# Shaping a minibinder against a RelE/ParE family toxin

The target is a type II toxin-antitoxin system RelE/ParE family toxin from Enorma, or possibly one domain of it.

Target sequence: MSADDRYEIVATATFENQAREIMWYLFEVGGSLKPAESFLEEIEQAKEQLARFPYMGRTARSAALSRRGYRVLALKNHVIVYIVDDARRRVMLYGVFHQRREYEALL

Starting minibinder: MASSSSSSSRRRRRRRGMSLEELLREYKRERNELDRAIKDVKREAEEAGEEESEEERRRRRRRLRRYGERFIEMALEFMQSVREQLQQ

A model of the two together, with the target as the first chain:
């Protein structure tokens, strides 16, 4: 796949802080490194997939958020909330949350 | 940088100049050290009797938290280094 076909992945500080918090939670609950390590691997794989297929996630459930361009990519137990910036060929990662959380209220 | 492509230039590089293989090896070594330390803390908790003070329990929890913090920071730095290497 050529570089011209790929979008740049840009993570906001909010996304990075949320990923760090989830890693902390997984470590505390499991008492081991593996769940947090696996979560980080999921994040990196998702970034690679979004770079190639920016629209693979679904639109946000809320019409208001959907109109603002928010999309959601599901992971095993979490979701990534992002926006595609076609003009700059970028995928902007805005948040990551547990899938059962009411995360749209936080956007 | 690996532009000279001889293997000798890699021996003097630090983390910033490491190959993907070297980065992974370093990550696994540090991760395994932390994993062992965490398992030791958990064993200490299992072996602790009812005579253990609350202060001793708090110290052990703080130690475990520090190991988790070190892992998270190291893992995030590793992934950033891998991304930077792949962009070159």
């Amino acid at each position: 796949m050529s570089a011209d076909d790929r979008y740049e992945i840009v993570a906001t500080a909010t996304f990075e802080n949320q990923a760090r918090e989830i890693m902390w939670y997984l470590f505390e609950v499991g008492g081991s490194l593996k769940p947090a390590e696996s979560f980080l691997e999921e994040i990196e794989q998702a970034k690679e997939q979004l770079a190639r297929f920016p629209y693979m996630g679904r639109t946000a459930r809320s019409a208001a958020l959907s109109r603002r361009g928010y999309r959601v990519l599901a992971l095993k137990n979490h979701v990534i909330v992002y926006i595609v910036d076609d003009a700059r060929r970028r995928v902007m990662l805005y948040g990551v949350f547990h899938q059962r959380r009411e995360y749209e209220a936080l956007l | 940088m690996a532009s000279s492509s001889s293997s000798s230039s890699r021996r003097r590089r630090r983390r910033r100049g490491m190959s993907l293989e070297e980065l992974l090896r370093e990550y696994k070594r540090e991760r395994n050290e932390l994993d062992r330390a965490i398992k030791d803390v958990k064993r200490e908790a299992e072996e602790a009797g009812e005579e253990e003070s609350e202060e001793e329990r708090r110290r052990r929890r703080r130690r475990l938290r520090r190991y988790g913090e070190r892992f998270i920071e190291m893992a995030l730095e590793f992934m950033q280094s891998v991304r930077e290497q792949l962009q070159q």

Every structure and binding outcome here is computed, not measured.

## The binder's third helix

Step 1. What does R31K + F71L + I72D + L76V do? Binder Arg31 forms a salt bridge with target Glu37. In helix 3, Phe71 rests on target Leu33 and Glu37, Ile72 on target Met23 and Trp24, and Leu76 on target Arg20 and Leu40.

Result: The variant scores far below the starting design, which remains the incumbent, or best so far. No reliable pose emerges. Burying aspartate against nonpolar side chains is a plausible cause, though no swap is isolated.

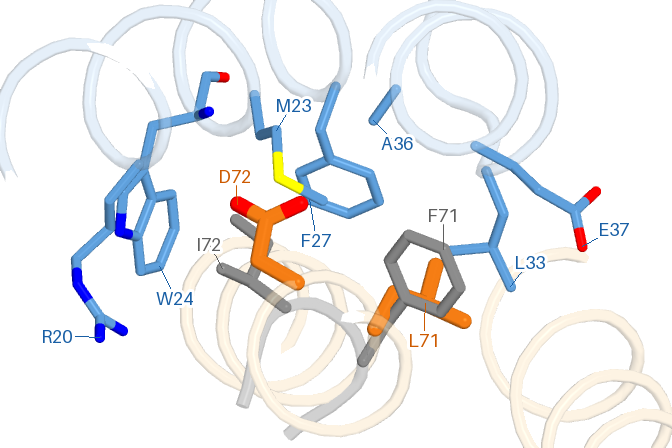
F71L + I72D near target Met23, Trp24, Leu33 and Glu37, with old side chains gray, new ones orange and target residues blue. Only one of the repeated predictions is pictured each time, with dashes for its possible hydrogen bonds; some don't hold up in repeat predictions, and the text doesn't count them.

Step 2. How does E69Q + R83I fare? Binder Glu69 lies against target Trp24, while Arg83 pairs with target Glu44 close to the like charge of Lys47.

Result: The modelled interaction gets weaker. Gln69 keeps its contact, Ile83 meets target Lys47 and binder Gln87 reaches target Glu8 and Ile9, but binder Leu76 leaves target Leu40. Losing the salt bridge may outweigh the gains.

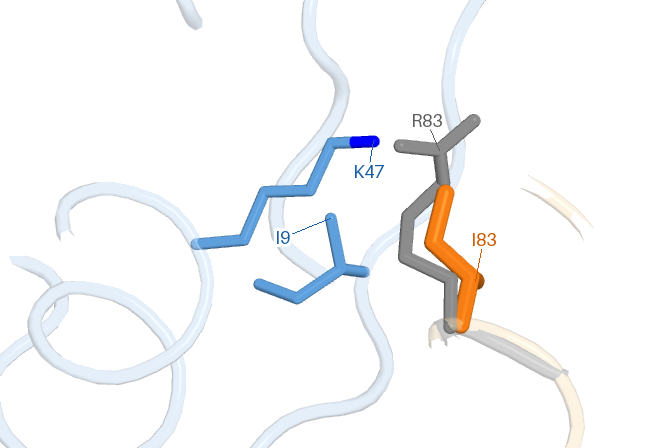
R83I beside target Ile9 and Lys47.

Step 3. What about I72Y alone, replacing the binder isoleucine that sits on target Met23 and Trp24?

Result: The swap is computed to be strongly unfavorable, and the binder's placement becomes uncertain. A large aromatic ring probably does not fit this space.

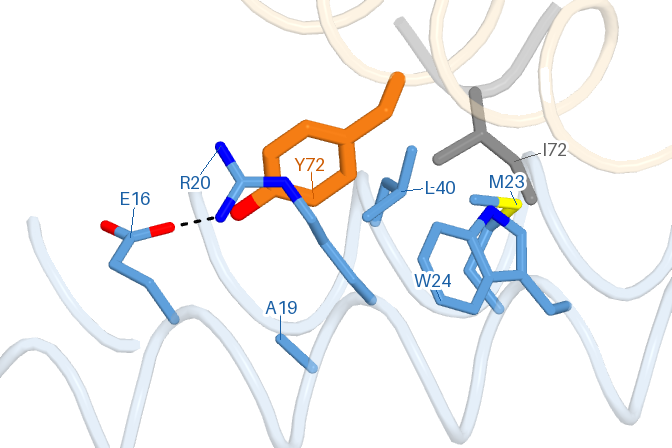
I72Y among target Arg20, Met23 and Trp24.

Step 4. What follows from E69N + I72L? Both original binder residues touch target Trp24, and Ile72 also touches target Met23.

Result: The pair scores far below the incumbent, without a dependable pose. Leucine is as nonpolar as isoleucine but branches differently, so shape may matter, although Asn69 could also be responsible.

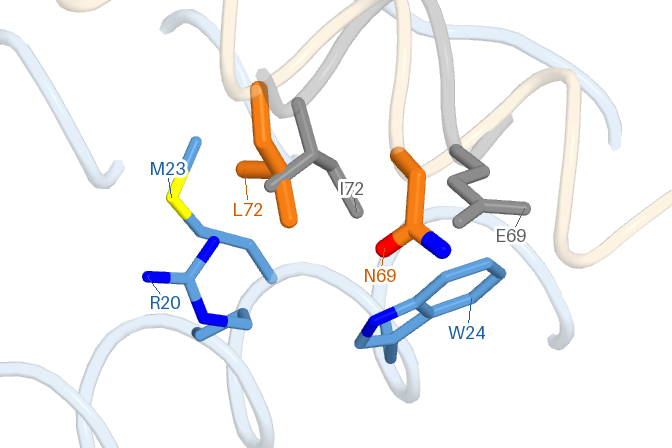
E69N + I72L near target Arg20, Met23 and Trp24.

## The second helix and its neighbors

Step 5. What does I38W + E73Y do? Binder Ile38, in helix 2, nestles against target Phe27 and Leu33, whereas Glu73 has no lasting target contact.

Result: The modelled interaction gets much weaker, and no trustworthy pose is found. Tryptophan may crowd the patch that isoleucine fits, but Tyr73 is not tested separately.

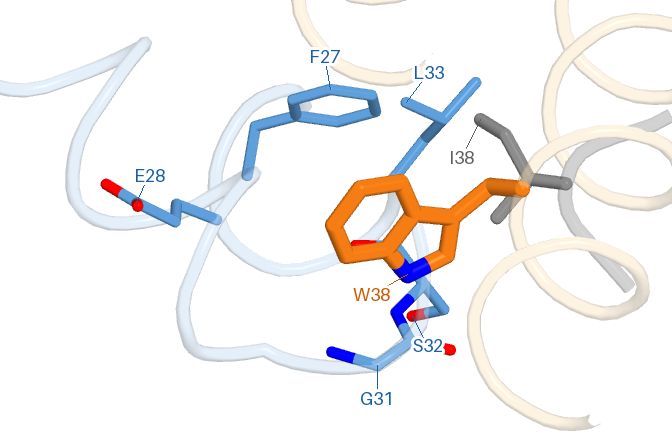
I38W near target Phe27, Gly31 and Leu33.

Step 6. How does L34F + F71D compare? Binder Leu34 only grazes target Leu33, while Phe71 lies across target Leu33 and Glu37.

Result: This combination is computed to be highly unfavorable and leaves the pose unresolved. Aspartate would remove a packing ring and put negative charge beside target Glu37, a likely but unproven explanation.

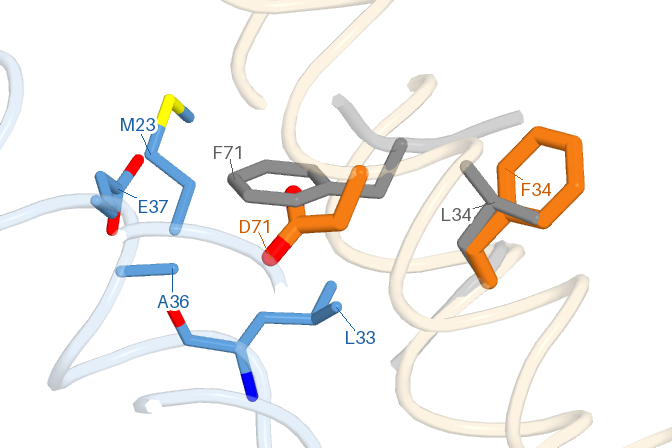
L34F + F71D near target Leu33, Ala36 and Glu37.

Step 7. What happens with Y27D + L34M + K42L + L64R? Binder Tyr27 hydrogen-bonds to target Glu37, and Lys42 to the backbone of target Gly31. Binder Leu34 brushes target Leu33, and Leu64 leans on target Phe27.

Result: The design scores far below the incumbent and cannot be placed with confidence. Asp27 could repel target Glu37, Leu42 has no side-chain hydrogen-bond donor, and Arg64 puts charge on a nonpolar contact. Any of these might contribute.

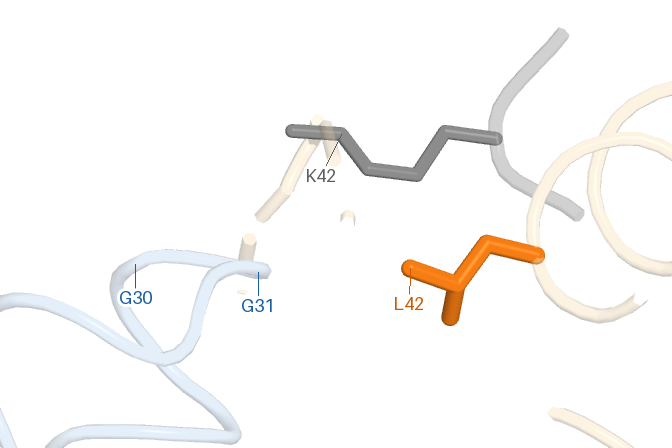
K42L beside target Gly30 and Gly31.

## Around target Arg20 and Leu33

Step 8. What is the effect of L76M, where the binder's leucine touches target Arg20 and Leu40?

Result: The modelled interaction gets stronger, and this design becomes the incumbent. Met76 keeps target Arg20 and trades Leu40 for Met23. Its unbranched side chain may settle into this spot more easily than leucine does.

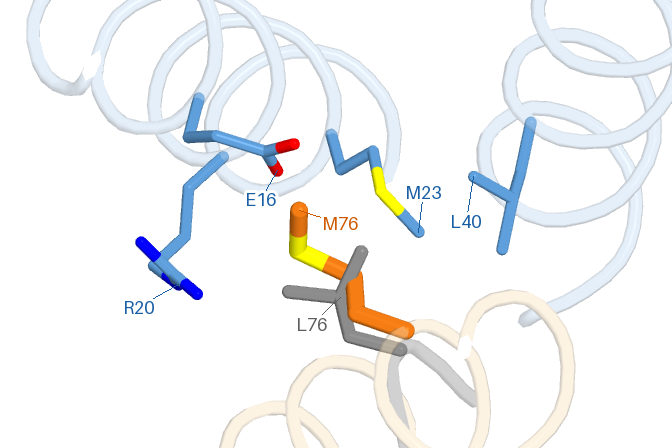
L76M among target Glu16, Arg20, Met23 and Leu40.

Step 9. How does R31Y + D35G + E73S + M79I fare? Binder Arg31 pairs with target Glu37, and Met79 lies on target Leu40 and Glu44. Binder Asp35 and Glu73 just skim target Leu33 and Arg20, respectively.

Result: The set is computed to be very unfavorable, with no convincing pose. Tyrosine cannot form the salt bridge, and glycine may loosen helix 2, but the effects cannot be separated.

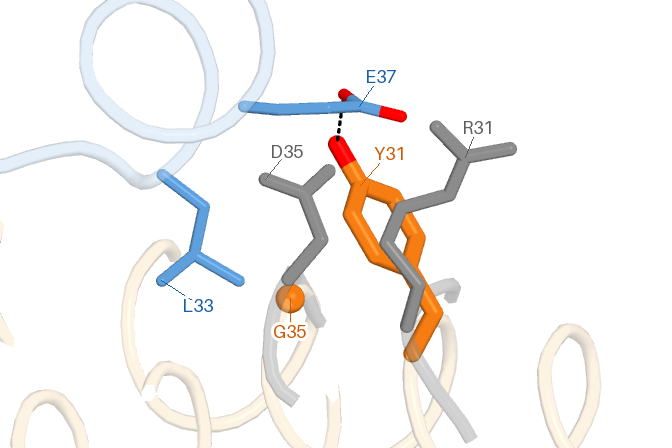
R31Y + D35G near target Leu33 and Glu37.

Step 10. What does D40E + Q80R do, given that neither binder Asp40 nor Gln80 steadily touches the target?

Result: The pair scores above the incumbent and replaces it. Arg80 forms a salt bridge with target Glu16, despite sitting near target Arg20, while Glu40 stays out of contact. Binder Tyr27, Met76 and Gln87 gain packing on target Leu40, Glu16 and Glu8, respectively. The new charge pair is the likeliest reason, though neither swap is tested alone.

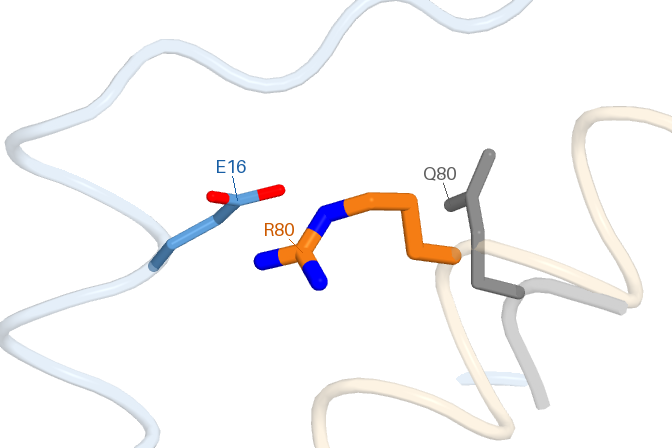
Q80R beside target Glu16.

Step 11. What comes of D35A + I38D? Binder Asp35 is at the fringe of target Leu33, and Ile38 presses on target Phe27 and Leu33.

Result: The modelled interaction becomes far weaker. Neither new residue holds a target contact. A short, charged side chain is probably a poor partner for that nonpolar patch, although Ala35 may play a part.

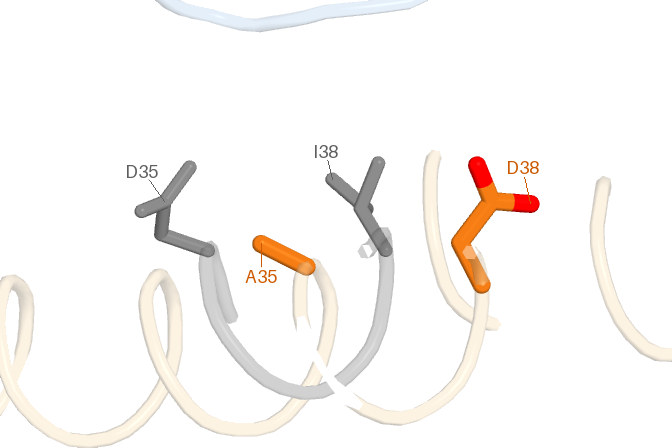
D35A + I38D, with no target residue close enough to be drawn.

Step 12. How does K42P + F71L compare? Binder Lys42 bonds to the backbone of target Gly31, and Phe71 now covers target Leu33, Ala36 and Glu37.

Result: It scores far below the incumbent and yields no reliable pose. Proline removes the hydrogen-bond donor and may distort helix 2, while leucine offers less surface than the ring. Either could matter.

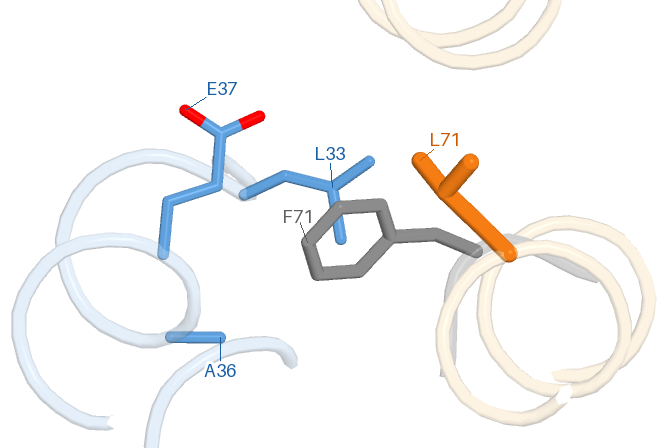
F71L near target Leu33, Ala36 and Glu37.

## Along helix 3, from target Trp24 to Glu44

Step 13. What does K42R + E69D + I72V + F78S do? Binder Lys42 bonds to target Gly31, Glu69 touches target Trp24, Ile72 spans target Arg20, Met23 and Trp24, and Phe78 grazes target Leu40.

Result: These swaps are computed to be strongly unfavorable together. Arg42, Asp69 and Val72 keep their partners, but Ser78 has none. Binder Tyr27 leaves target Leu40, and Gln87 leaves target Glu8 and Ile9. Smaller side chains may pack more loosely, though the contacts only partly explain so large a drop.

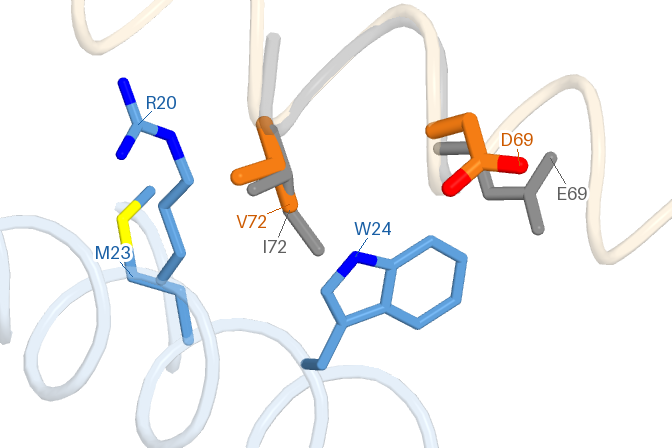
E69D + I72V near target Arg20, Met23 and Trp24.

Step 14. What about M76P, replacing the binder methionine that touches target Glu16, Arg20 and Met23?

Result: The modelled interaction is about unchanged, so Met76 stays. Pro76 meets target Leu40 instead, and binder Phe71 picks up target Met23. Binder Arg80 is no longer close to target Arg20, while Tyr27 and Gln87 lose some packing. These shifts may cancel out, suggesting that methionine's reach is not essential.

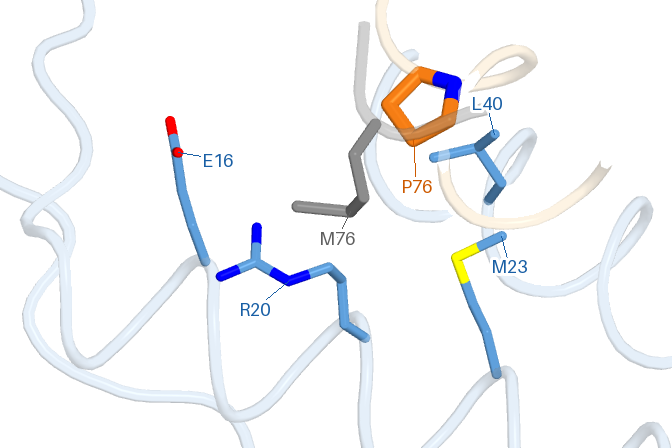
M76P among target Glu16, Arg20, Met23 and Leu40.

Step 15. How does R65K + F71Y + V82T + Q87N fare? Binder Arg65 rests on target Trp24, Phe71 covers target Leu33, Ala36 and Glu37, and Val82 skims target Glu44. Binder Gln87 touches target Glu8 and Ile9, hydrogen-bonding to the latter's backbone.

Result: The set is computed to be favorable and becomes the incumbent. Lys65 keeps target Trp24, Tyr71 keeps target Leu33 and Glu37, and Asn87 keeps the backbone bond. Thr82 adds hydrogen bonds to target Glu44 and Lys47. Binder Ala75 now packs against target Met23, and Phe78 against target Leu40 and Glu44. Threonine's hydroxyl plausibly suits its charged neighbors, but the credit belongs to the whole set.

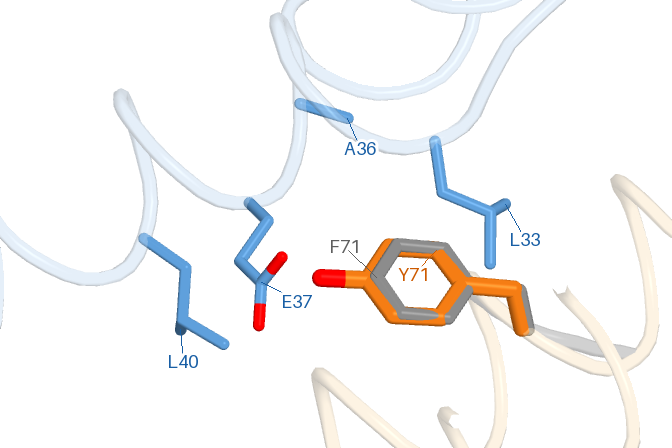
F71Y near target Leu33, Ala36, Glu37 and Leu40.

Step 16. What follows from S6E + E69K? Binder Ser6, in helix 1, has no steady target contact, and Glu69 lies against target Trp24.

Result: The pair scores about level with the incumbent and is not kept. Glu6 stays clear and Lys69 still touches target Trp24, though binder Leu86 loses target Glu48. That the charge can be reversed suggests position 69 packs mainly through its carbon chain.

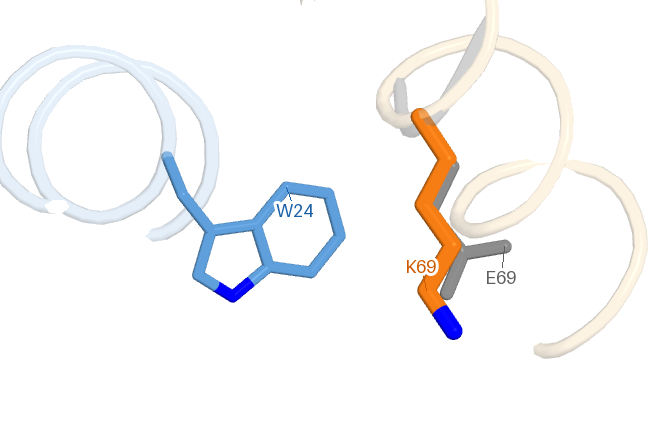
E69K beside target Trp24.

Step 17. What does D35I + F78K do? Binder Asp35 brushes target Leu33, while Phe78 sits on target Leu40 and Glu44.

Result: The modelled interaction weakens. Ile35 remains marginal, and Lys78 only grazes target Leu40 and Glu41. Binder Tyr27 and Met79 lose their hydrogen bonds to target Glu37 and Lys47, respectively. Lysine probably cannot replace the ring's packing, though it is not tested alone.

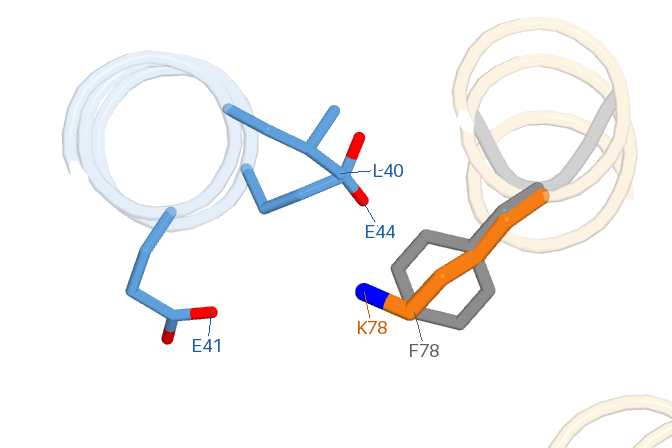
F78K near target Leu40, Glu41 and Glu44.

Step 18. How does L64V + I72L + F78Y + N87L compare? Binder Leu64 touches target Phe27, Ile72 spans target Arg20, Met23 and Trp24, and Phe78 lies on target Leu40 and Glu44. Binder Asn87 touches target Glu8 and bonds to the target's Ile9 backbone.

Result: The variant scores below the incumbent. Val64 and Leu72 keep their partners, but Tyr78 loses target Leu40 and Leu87 loses the backbone bond. Binder Tyr71 gains a hydrogen bond to the backbone of target Glu37, while Tyr27 loses its bond to that residue. Several small losses may add up.

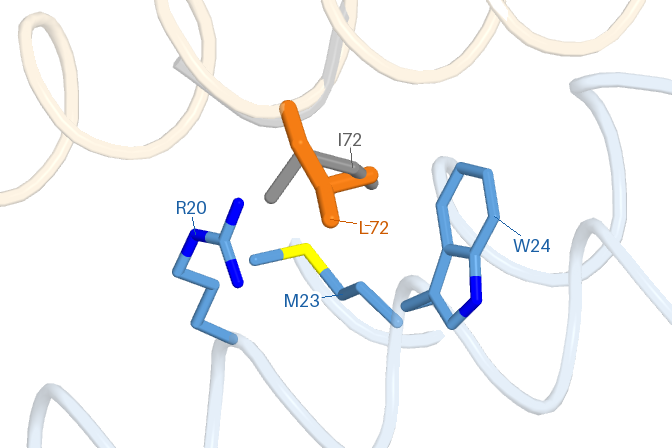
I72L among target Arg20, Met23 and Trp24.

## The whole interface

The best design comes from step 15 and carries D40E + R65K + F71Y + L76M + Q80R + V82T + Q87N. It scores far above the start, with a confidently predicted interface.

Final sequence: MASSSSSSSRRRRRRRGMSLEELLREYKRERNELDRAIKEVKREAEEAGEEESEEERRRRRRRLKRYGERYIEMAMEFMRSTREQLNQ

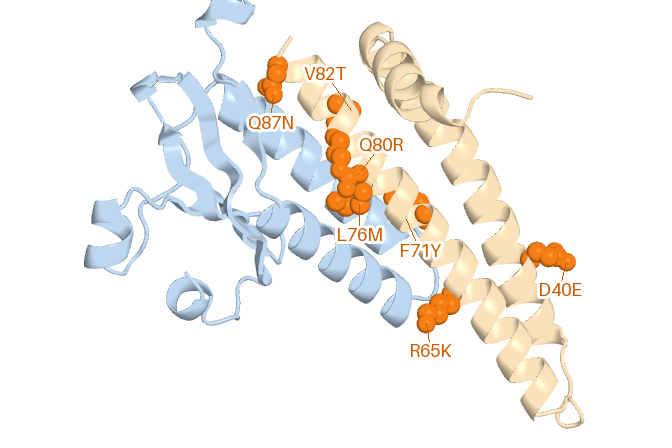
The final complex, with the target pale blue, the binder pale orange and side chains that differ from the start as orange spheres.

The predictions favor a closely fitted nonpolar center. Binder Ile72 sits on target Arg20, Met23 and Trp24, and every variant replacing it scores lower, though only tyrosine is tested alone. Met76 packs alongside it, with proline also tolerated. Binder Ile38 and Leu64 cover target Phe27, a ring at 71 covers target Leu33 and Glu37, and Phe78 and Met79 cover target Leu40. Position 69 accepts a long side chain of either charge against target Trp24.

Around that center, the predictions favor complementary polar groups: binder Tyr27 and Arg31 for target Glu37, Arg80 and Arg83 for target Glu16, Thr82 for target Glu44 and Lys47, and an amide at 87 for the target's Ile9 backbone.

They disfavor tyrosine at 72. With less certainty, because these swaps come in groups, they also argue against aspartate at 27, 38, 71 or 72, tryptophan at 38, and removing the ring at 71 or 78.